# Side-chain chemistry at a minibinder–carboxypeptidase interface

The target was a carboxypeptidase from an unclassified Mesorhizobium, possibly one domain of a larger protein.

Target sequence: MNLDFGCTRLILAKCFAEGLLRNQAAYVLATTWHESGHTMRPVREMGGETYLRSKTYYPYVGMGFVQLTWKRNYEFASKKLGVDFVANPRLLLDPEHAGNIIVRGMEQGWFTGKKLADYITLQASNFEGARRIINGTDRAALIAGYAAQYDADLKAIGYGS

Starting minibinder, 63 residues: MDERDDEATEREQRAFYKSFVRQLKRANNLSDEAAIELLEDALRHSDKPRGRRQLRALIEILR

The predicted pose of the binder on its target:
């Protein structure tokens, strides 16, 4: 994986702020890689306006690193960060907000109640199980593979030394 | 701990922080001042001693 690509270093700075372990930070990056469509930048959900307008969650489409979707989730993130994302959805594309949402949200269980520490500790890297932090188990093995690569790359550059 | 090992560790850590800051700035088109502001915001929201030390080390590179 390329640790110099997109917002990777910005996300890692927020991982430092939350005291994440190397393997926990690796899983945050792996989730970002998958959910951002391999851009490592905050993105709006892919699709034309006809497609998106047909969705029951419209206009609260997937946004940012984590693809935050649904009005209730916009309201939750707004309350946590003190920023009105319901009124200003484009603020979810600000890398600072997108980074705070994915890092704090995965650490604190904002999305499903499951947290990084439930799966990923000093003793164990249950990357496959960690998919439940964001949603169900779709793509769990794929993202676990990304996380294993990121964990090795972070070790090689000296993260957590 | 051997003093030689401590010095090598400090040199490796500083090299890590220098590379980190360079890449943070380049990938996000940040001036030194904007990078400092980003890192200081992260520091203000951190209560983790190790994370705070890392963030301070990054800021020091930029000053």
């Amino acid at each position: 994986m390329n640790l110099d690509f997109g917002c990777t270093r910005l996300i890692l700075a927020k991982c430092f702020a939350e005291g994440l372990l190397r393997n926990q930070a690796a899983y945050v990056l792996a989730t970002t890689w998958h959910e951002s469509g391999h851009t490592m930048r905050p993105v709006r959900e892919m699709g034309g306006e006809t497609y998106l307008r047909s969705k029951t969650y419209y206009p609260y489409v997937g946004m940012g690193f984590v693809q935050l979707t649904w009005k209730r989730n916009y309201e939750f993130a707004s309350k946590k960060l003190g920023v009105d994302f319901v009124a200003n959805p484009r603020l979810l594309l600000d890398p600072e907000h997108a980074g705070n949402i994915i890092v704090r949200g995965m650490e604190q269980g904002w999305f499903t109640g499951k947290k990084l520490a439930d799966y990923i500790t000093l003793q164990a890297s249950n990357f496959e199980g960690a998919r439940r932090i964001i949603n169900g188990t779709d793509r769990a093995a794929l993202i676990a593979g990304y996380a294993a690569q990121y964990d090795a790359d972070l070790k090689a550059i000296g993260y957590g030394s | 701990m051997d003093e030689r090992d401590d010095e090598a560790t400090e040199r490796e850590q500083r090299a890590f922080y220098k590379s980190f800051v360079r890449q943070l700035k380049r990938a996000n088109n940040l001036s030194d001042e904007a990078a400092i502001e980003l890192l200081e915001d992260a520091l203000r929201h951190s209560d983790k001693p190790r994370g705070r030390r890392q963030l301070r080390a990054l800021i020091e590179i930029l000053r």

The site centred on the target's helical stretch from Arg9 to Glu18, bordered by other helices and by loops near both ends of the chain. Nothing was tested at the bench: all structures and effects on binding were computed.

Every mutation was made in the binder. Each mutant was built from and compared with the template, meaning the best design up to that point.

## 1. Leu24→Met and Gln54→Leu

Leu24, in the binder's first helix, lay against target Arg9 and Leu10, while Gln54, in its third, touched target Phe16. Together these mutations were predicted to worsen binding greatly.

The mutant could not be placed reliably, so its contacts were unknown. Methionine gives up leucine's branched shape, and leucine lacks glutamine's polar amide; either change could have been responsible.

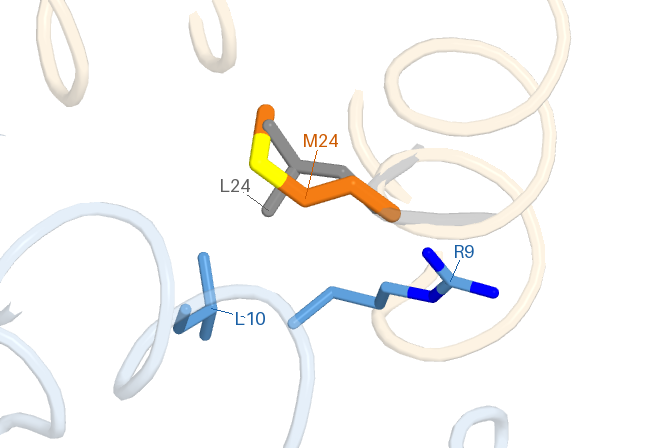
Leu24→Met beside target Arg9 and Leu10, with the old side chain gray, the new one orange and target residues blue. These views use one predicted model apiece and draw its polar contacts as dashes; some don't hold up in repeat predictions, and the text doesn't count them.

## 2. Ser46→Ala and Gln54→Glu

Ser46, in a binder loop, rested on target Ala17 and hydrogen-bonded to its backbone; Gln54 touched target Phe16. This mutant showed a large loss in predicted affinity.

No dependable complex emerged. Alanine has no hydroxyl for hydrogen bonding, and glutamate would put a charge beside an aromatic ring, but the two possible costs could not be separated.

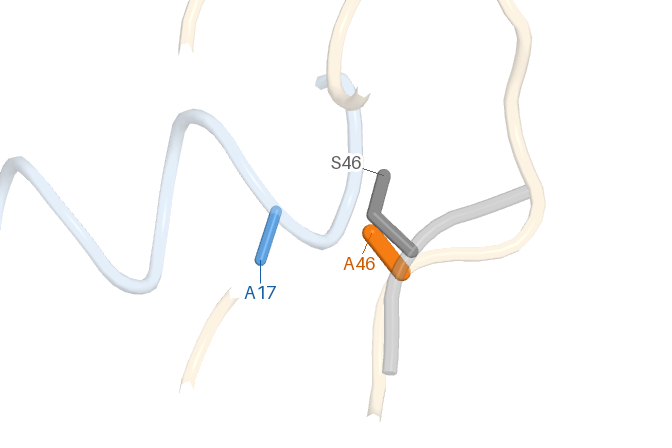
Ser46→Ala beside target Ala17.

## 3. Asn28→Glu

Asn28, in the first helix, grazed target Gly6, Cys7, Leu10 and Arg41. The modelled complex with glutamate bound far less tightly than the template.

Its arrangement was uncertain. A nearby arginine might seem to invite an acid, but the longer, charged side chain may have fitted poorly here.

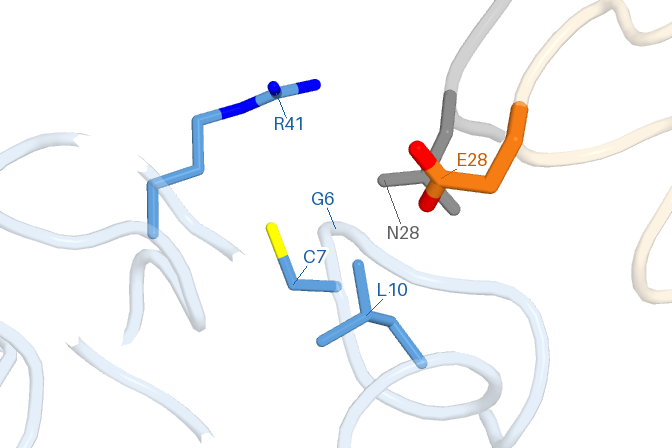
Asn28→Glu among target Gly6, Cys7, Leu10 and Arg41.

## 4. Gln23→Asn

Gln23, also in the first helix, leaned on target Asp4 and Arg9. The asparagine mutant was expected to be a much weaker binder.

It found no convincing position on the target. Asparagine keeps the amide but is one methylene shorter, which suggested that reach mattered.

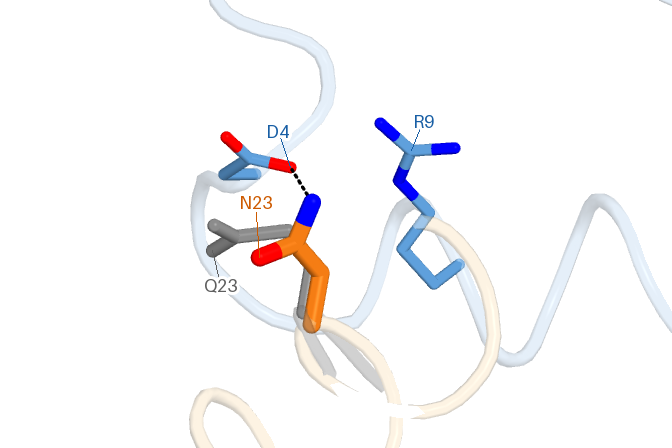
Gln23→Asn near target Asp4 and Arg9.

## 5. Asn28→Trp

This mutation put the largest side chain where Asn28 had brushed target Gly6, Cys7, Leu10 and Arg41. Bearing it, the binder was predicted to bind much less strongly.

The model gave no trustworthy contacts. Light contact need not mean spare room, and the rigid indole may have crowded the target.

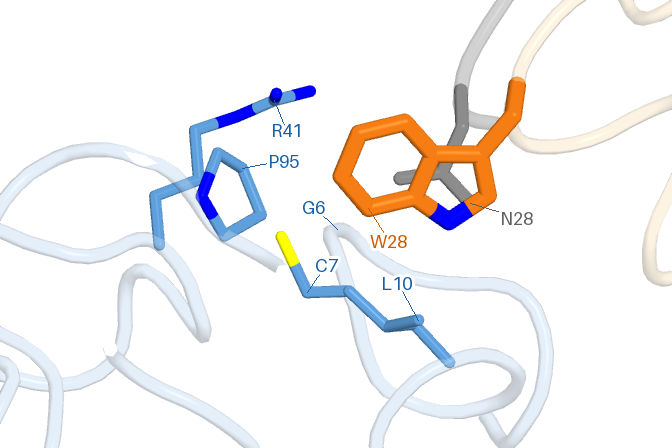
Asn28→Trp with target Gly6, Cys7, Leu10, Arg41 and Pro95.

## 6. Leu55→Ile and Leu58→Arg

In the third helix, Leu55 covered target Ala13, Phe16 and Ala17, and Leu58 met the same phenylalanine. Modelling suggested that this pair loosened binding sharply.

The binder's placement became unreliable. Isoleucine branches close to the backbone and suits helices less well, while arginine brings charge to a nonpolar patch. Either or both may have hurt.

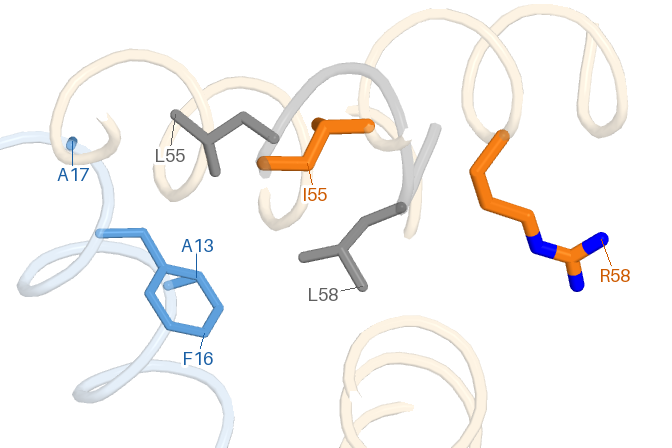
Leu55→Ile and Leu58→Arg, laid onto the template's pose, with target Ala13, Phe16 and Ala17.

## 7. Asn28→Tyr

Tyrosine offered a ring and a hydroxyl where Asn28 skirted target Gly6, Cys7, Leu10 and Arg41. The mutation worsened computed binding severely.

Again no credible complex formed. As with tryptophan, bulk was a plausible cause.

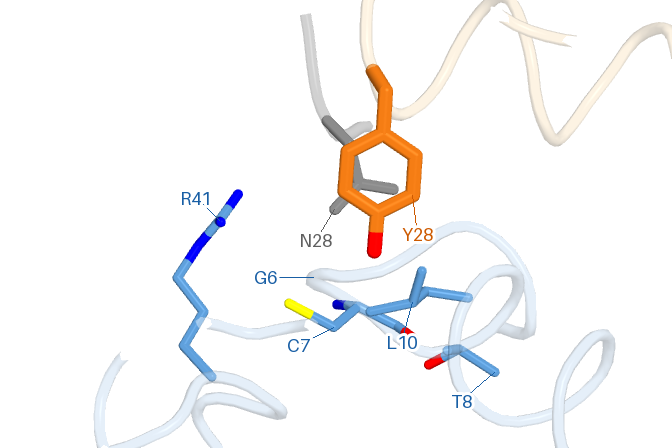
Asn28→Tyr with target Gly6, Cys7, Thr8, Leu10 and Arg41.

## 8. Asn28→Gln

Glutamine lengthened Asn28 while keeping its amide, at the same light contact with target Gly6, Cys7, Leu10 and Arg41. The result was a loss in predicted affinity, though a smaller one than with the earlier replacements.

Gln28 hydrogen-bonded to the backbone of target Gly6 and nestled against Cys7 and Leu10. However, binder Ala27 lost its backbone hydrogen bond to target Arg41. Every replacement tried here was larger than asparagine, so extra size may have displaced neighbouring residues, even when it added contacts.

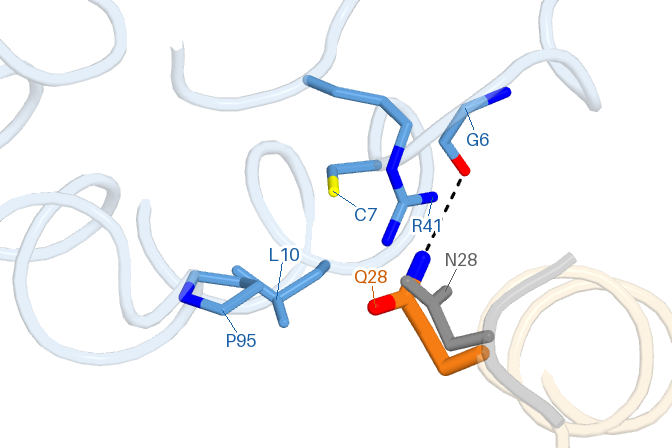
Asn28→Gln with target Gly6, Cys7, Leu10, Arg41 and Pro95.

## 9. Phe20→Ile and Leu24→Trp

Phe20, in the first helix, spanned target Arg9, Leu12 and Phe16; a turn away, Leu24 met target Arg9 and Leu10. The mutant's complex was computed to be far weaker than the template's.

No binding mode stood out. Shrinking one hydrophobic residue and enlarging its neighbour probably failed to preserve the surface's shape, although neither mutation could be blamed individually.

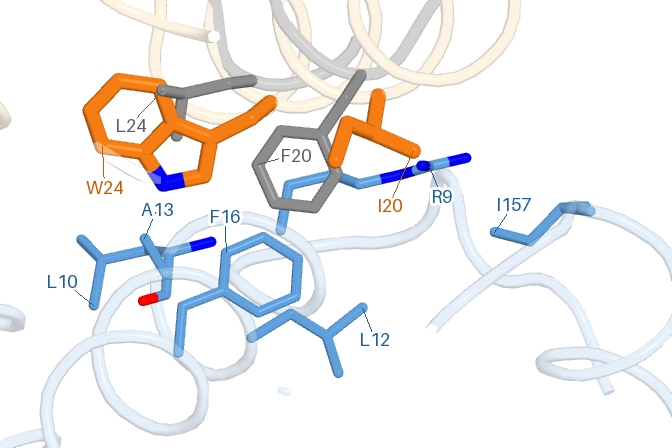
Phe20→Ile and Leu24→Trp, laid onto the template's pose, with target Arg9, Leu10, Leu12, Ala13, Phe16 and Ile157.

## 10. Leu24→Val

Here Leu24, the partner of target Arg9 and Leu10, was changed alone. The valine mutant was a much weaker binder in the model.

Its position was unresolved. Valine is shorter and less favourable in a helix. Together with the methionine and tryptophan double mutants, this suggested that leucine's particular shape counted, beyond being hydrophobic.

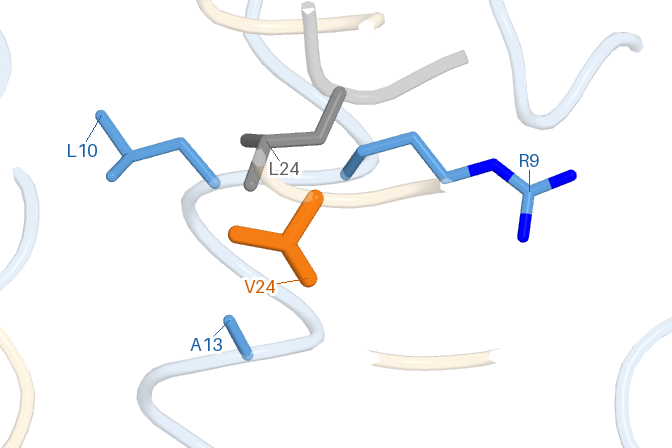
Leu24→Val near target Arg9, Leu10 and Ala13.

## 11. Phe20→Val

Phe20 was likewise changed alone, at its contact with target Arg9, Leu12 and Phe16. With valine, the binder was expected to hold the target far less strongly.

The prediction settled on no reliable complex. Valine, like isoleucine, probably could not cover the surface reached by the broad aromatic ring.

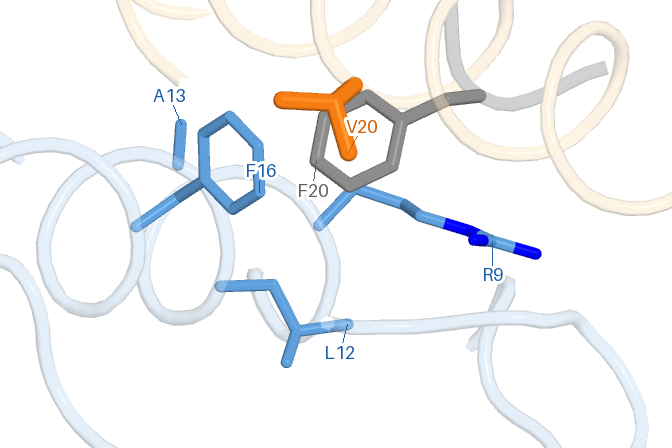
Phe20→Val near target Arg9, Leu12, Ala13 and Phe16.

## 12. Tyr17→Phe

Tyr17, in the first helix, had no persistent contact with the target. The modelled complex suggested that removing its hydroxyl tightened binding, and this mutant became the template.

Phe17 made no lasting contact either, and binder Arg50 stopped resting on target Gly160. The contacts did not explain the gain; better packing within the binder was one possibility.

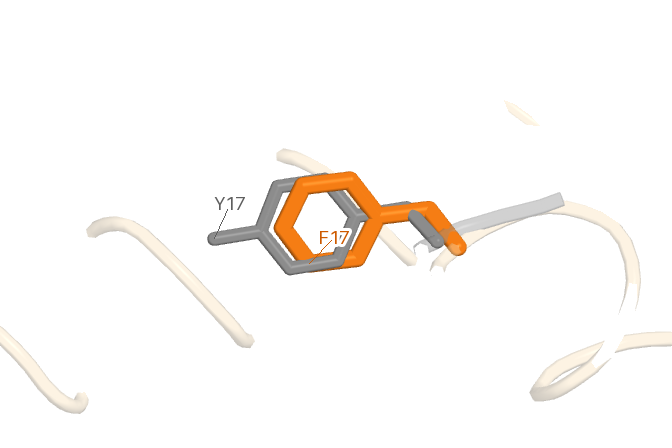
Tyr17→Phe, with no target residue close enough to be drawn.

## 13. Leu55→Met and Leu58→Met

Leu55 lay over target Ala13, Phe16 and Ala17, with Leu58 alongside on that phenylalanine. The pair of methionines improved predicted binding and joined Phe17 in the template.

Both touched target Phe16, and Met55 kept Ala17 but not Ala13. Binder Phe17 now reached target Phe16, binder Ala27 met target Asp4, and binder Asp41 hydrogen-bonded to target Asn100. Lost were the contacts of binder Gln23 with target Asp4 and binder Lys48 with target Gly19, along with Ala27's hydrogen bond to target Arg41.

Flexible yet nonpolar, the methionines may have let the helices settle differently. The credit belonged to the pair.

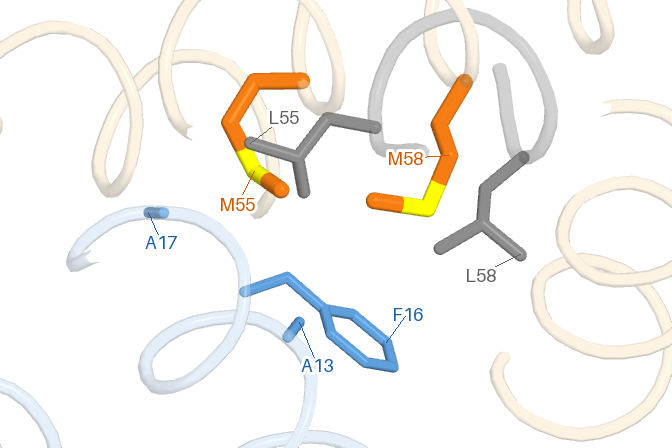
Leu55→Met and Leu58→Met with target Ala13, Phe16 and Ala17.

## 14. Glu12→Arg

Glu12, in the first helix, did not consistently touch the target. Reversing its charge gave a gain in computed affinity, and the mutation was carried forward.

Arg12 also stayed out of regular contact, but binder Arg26 formed a salt bridge with target Asp4. The effect seemed indirect, perhaps arising from the binder's altered charge balance.

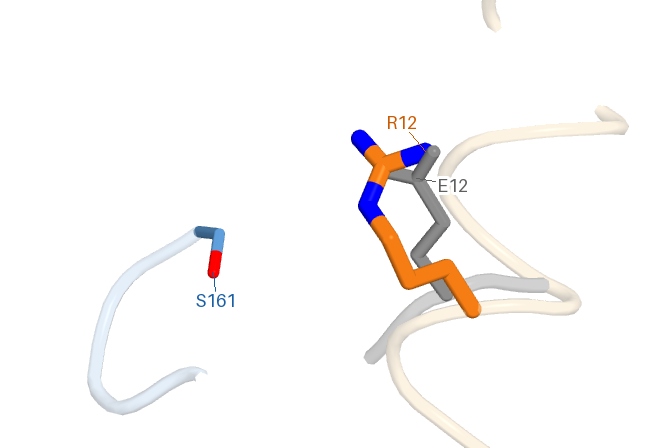
Glu12→Arg with target Ser161.

## 15. Leu38→Arg and Gln54→Leu

Leu38, in the second helix, sat against target Leu10 and Glu96, while Gln54 now only grazed target Phe16. This mutant was predicted to bind far less tightly than the template.

No well-defined complex resulted. Arginine might have paired with Glu96, but at the probable cost of nonpolar contact with Leu10. Gln54→Leu, never tried alone, was an equally valid suspect.

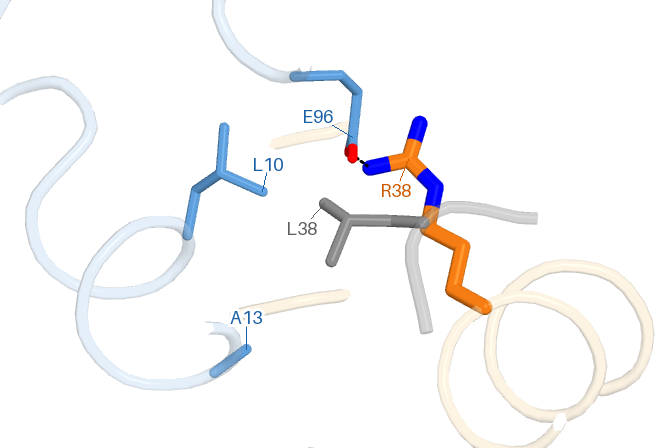
Leu38→Arg near target Leu10, Ala13 and Glu96.

## 16. Ala42→Ile

Ala42, in the second helix, fitted against target Lys14. The isoleucine mutant was modelled as a weaker binder.

Ile42 only brushed target Ala13, Lys14 and Ala17. Binder Asp41 lost its salt bridge to target Lys14 and its hydrogen bond to target Asn100, and binder Arg26 lost its bridge to target Asp4. The larger side chain may have wedged the surfaces apart.

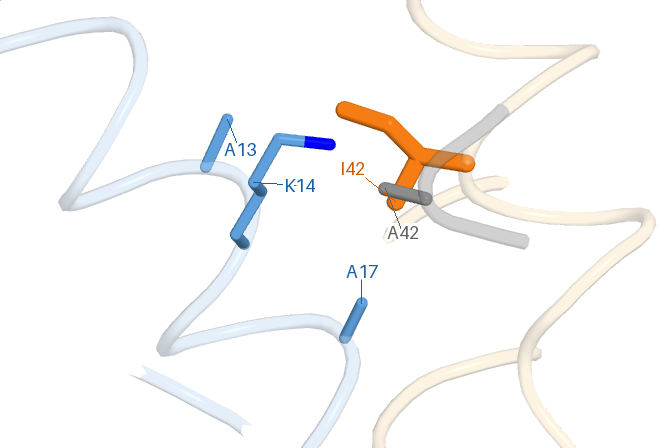
Ala42→Ile with target Ala13, Lys14 and Ala17.

## The resulting design

The best design was mutant 14, carrying Glu12→Arg, Tyr17→Phe, Leu55→Met and Leu58→Met. It was predicted to bind far better than the starting design, with a confidently modelled interface.

Final sequence: MDERDDEATERRQRAFFKSFVRQLKRANNLSDEAAIELLEDALRHSDKPRGRRQMRAMIEILR

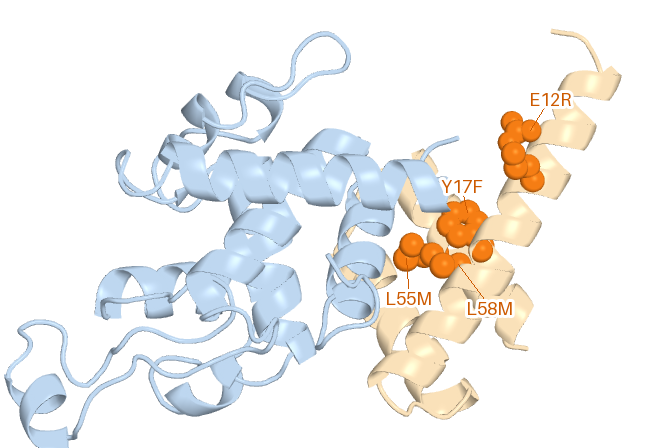
The final complex, with the target pale blue, the binder pale orange and the side chains that differ from the start as orange spheres.

## What this target wants from a binder

The predictions favoured nonpolar cover for target Phe16, supplied by binder Phe16, Phe17, Phe20 and Met55, with methionine at 58 accepted as part of a pair. Along target Arg9, they favoured an aromatic ring at binder position 20, glutamine's reach at 23 and leucine at 24. Binder Leu38 covered target Leu10, though its contribution was never isolated.

Polar contacts surrounded this core. Binder Arg26 paired with target Asp4, binder Asp41 with target Lys14 and Asn100, and binder Lys48 with target Glu18 and Glu107. Binder Ser46 hydrogen-bonded to the backbone of target Ala17.

The predictions disfavoured enlarging binder Asn28 or Ala42 and shortening Phe20, Gln23 or Leu24. Adding charge beside the nonpolar patches also fared badly, though only in double mutants. Positions 12 and 17 showed that residues without direct contact could still improve predicted binding.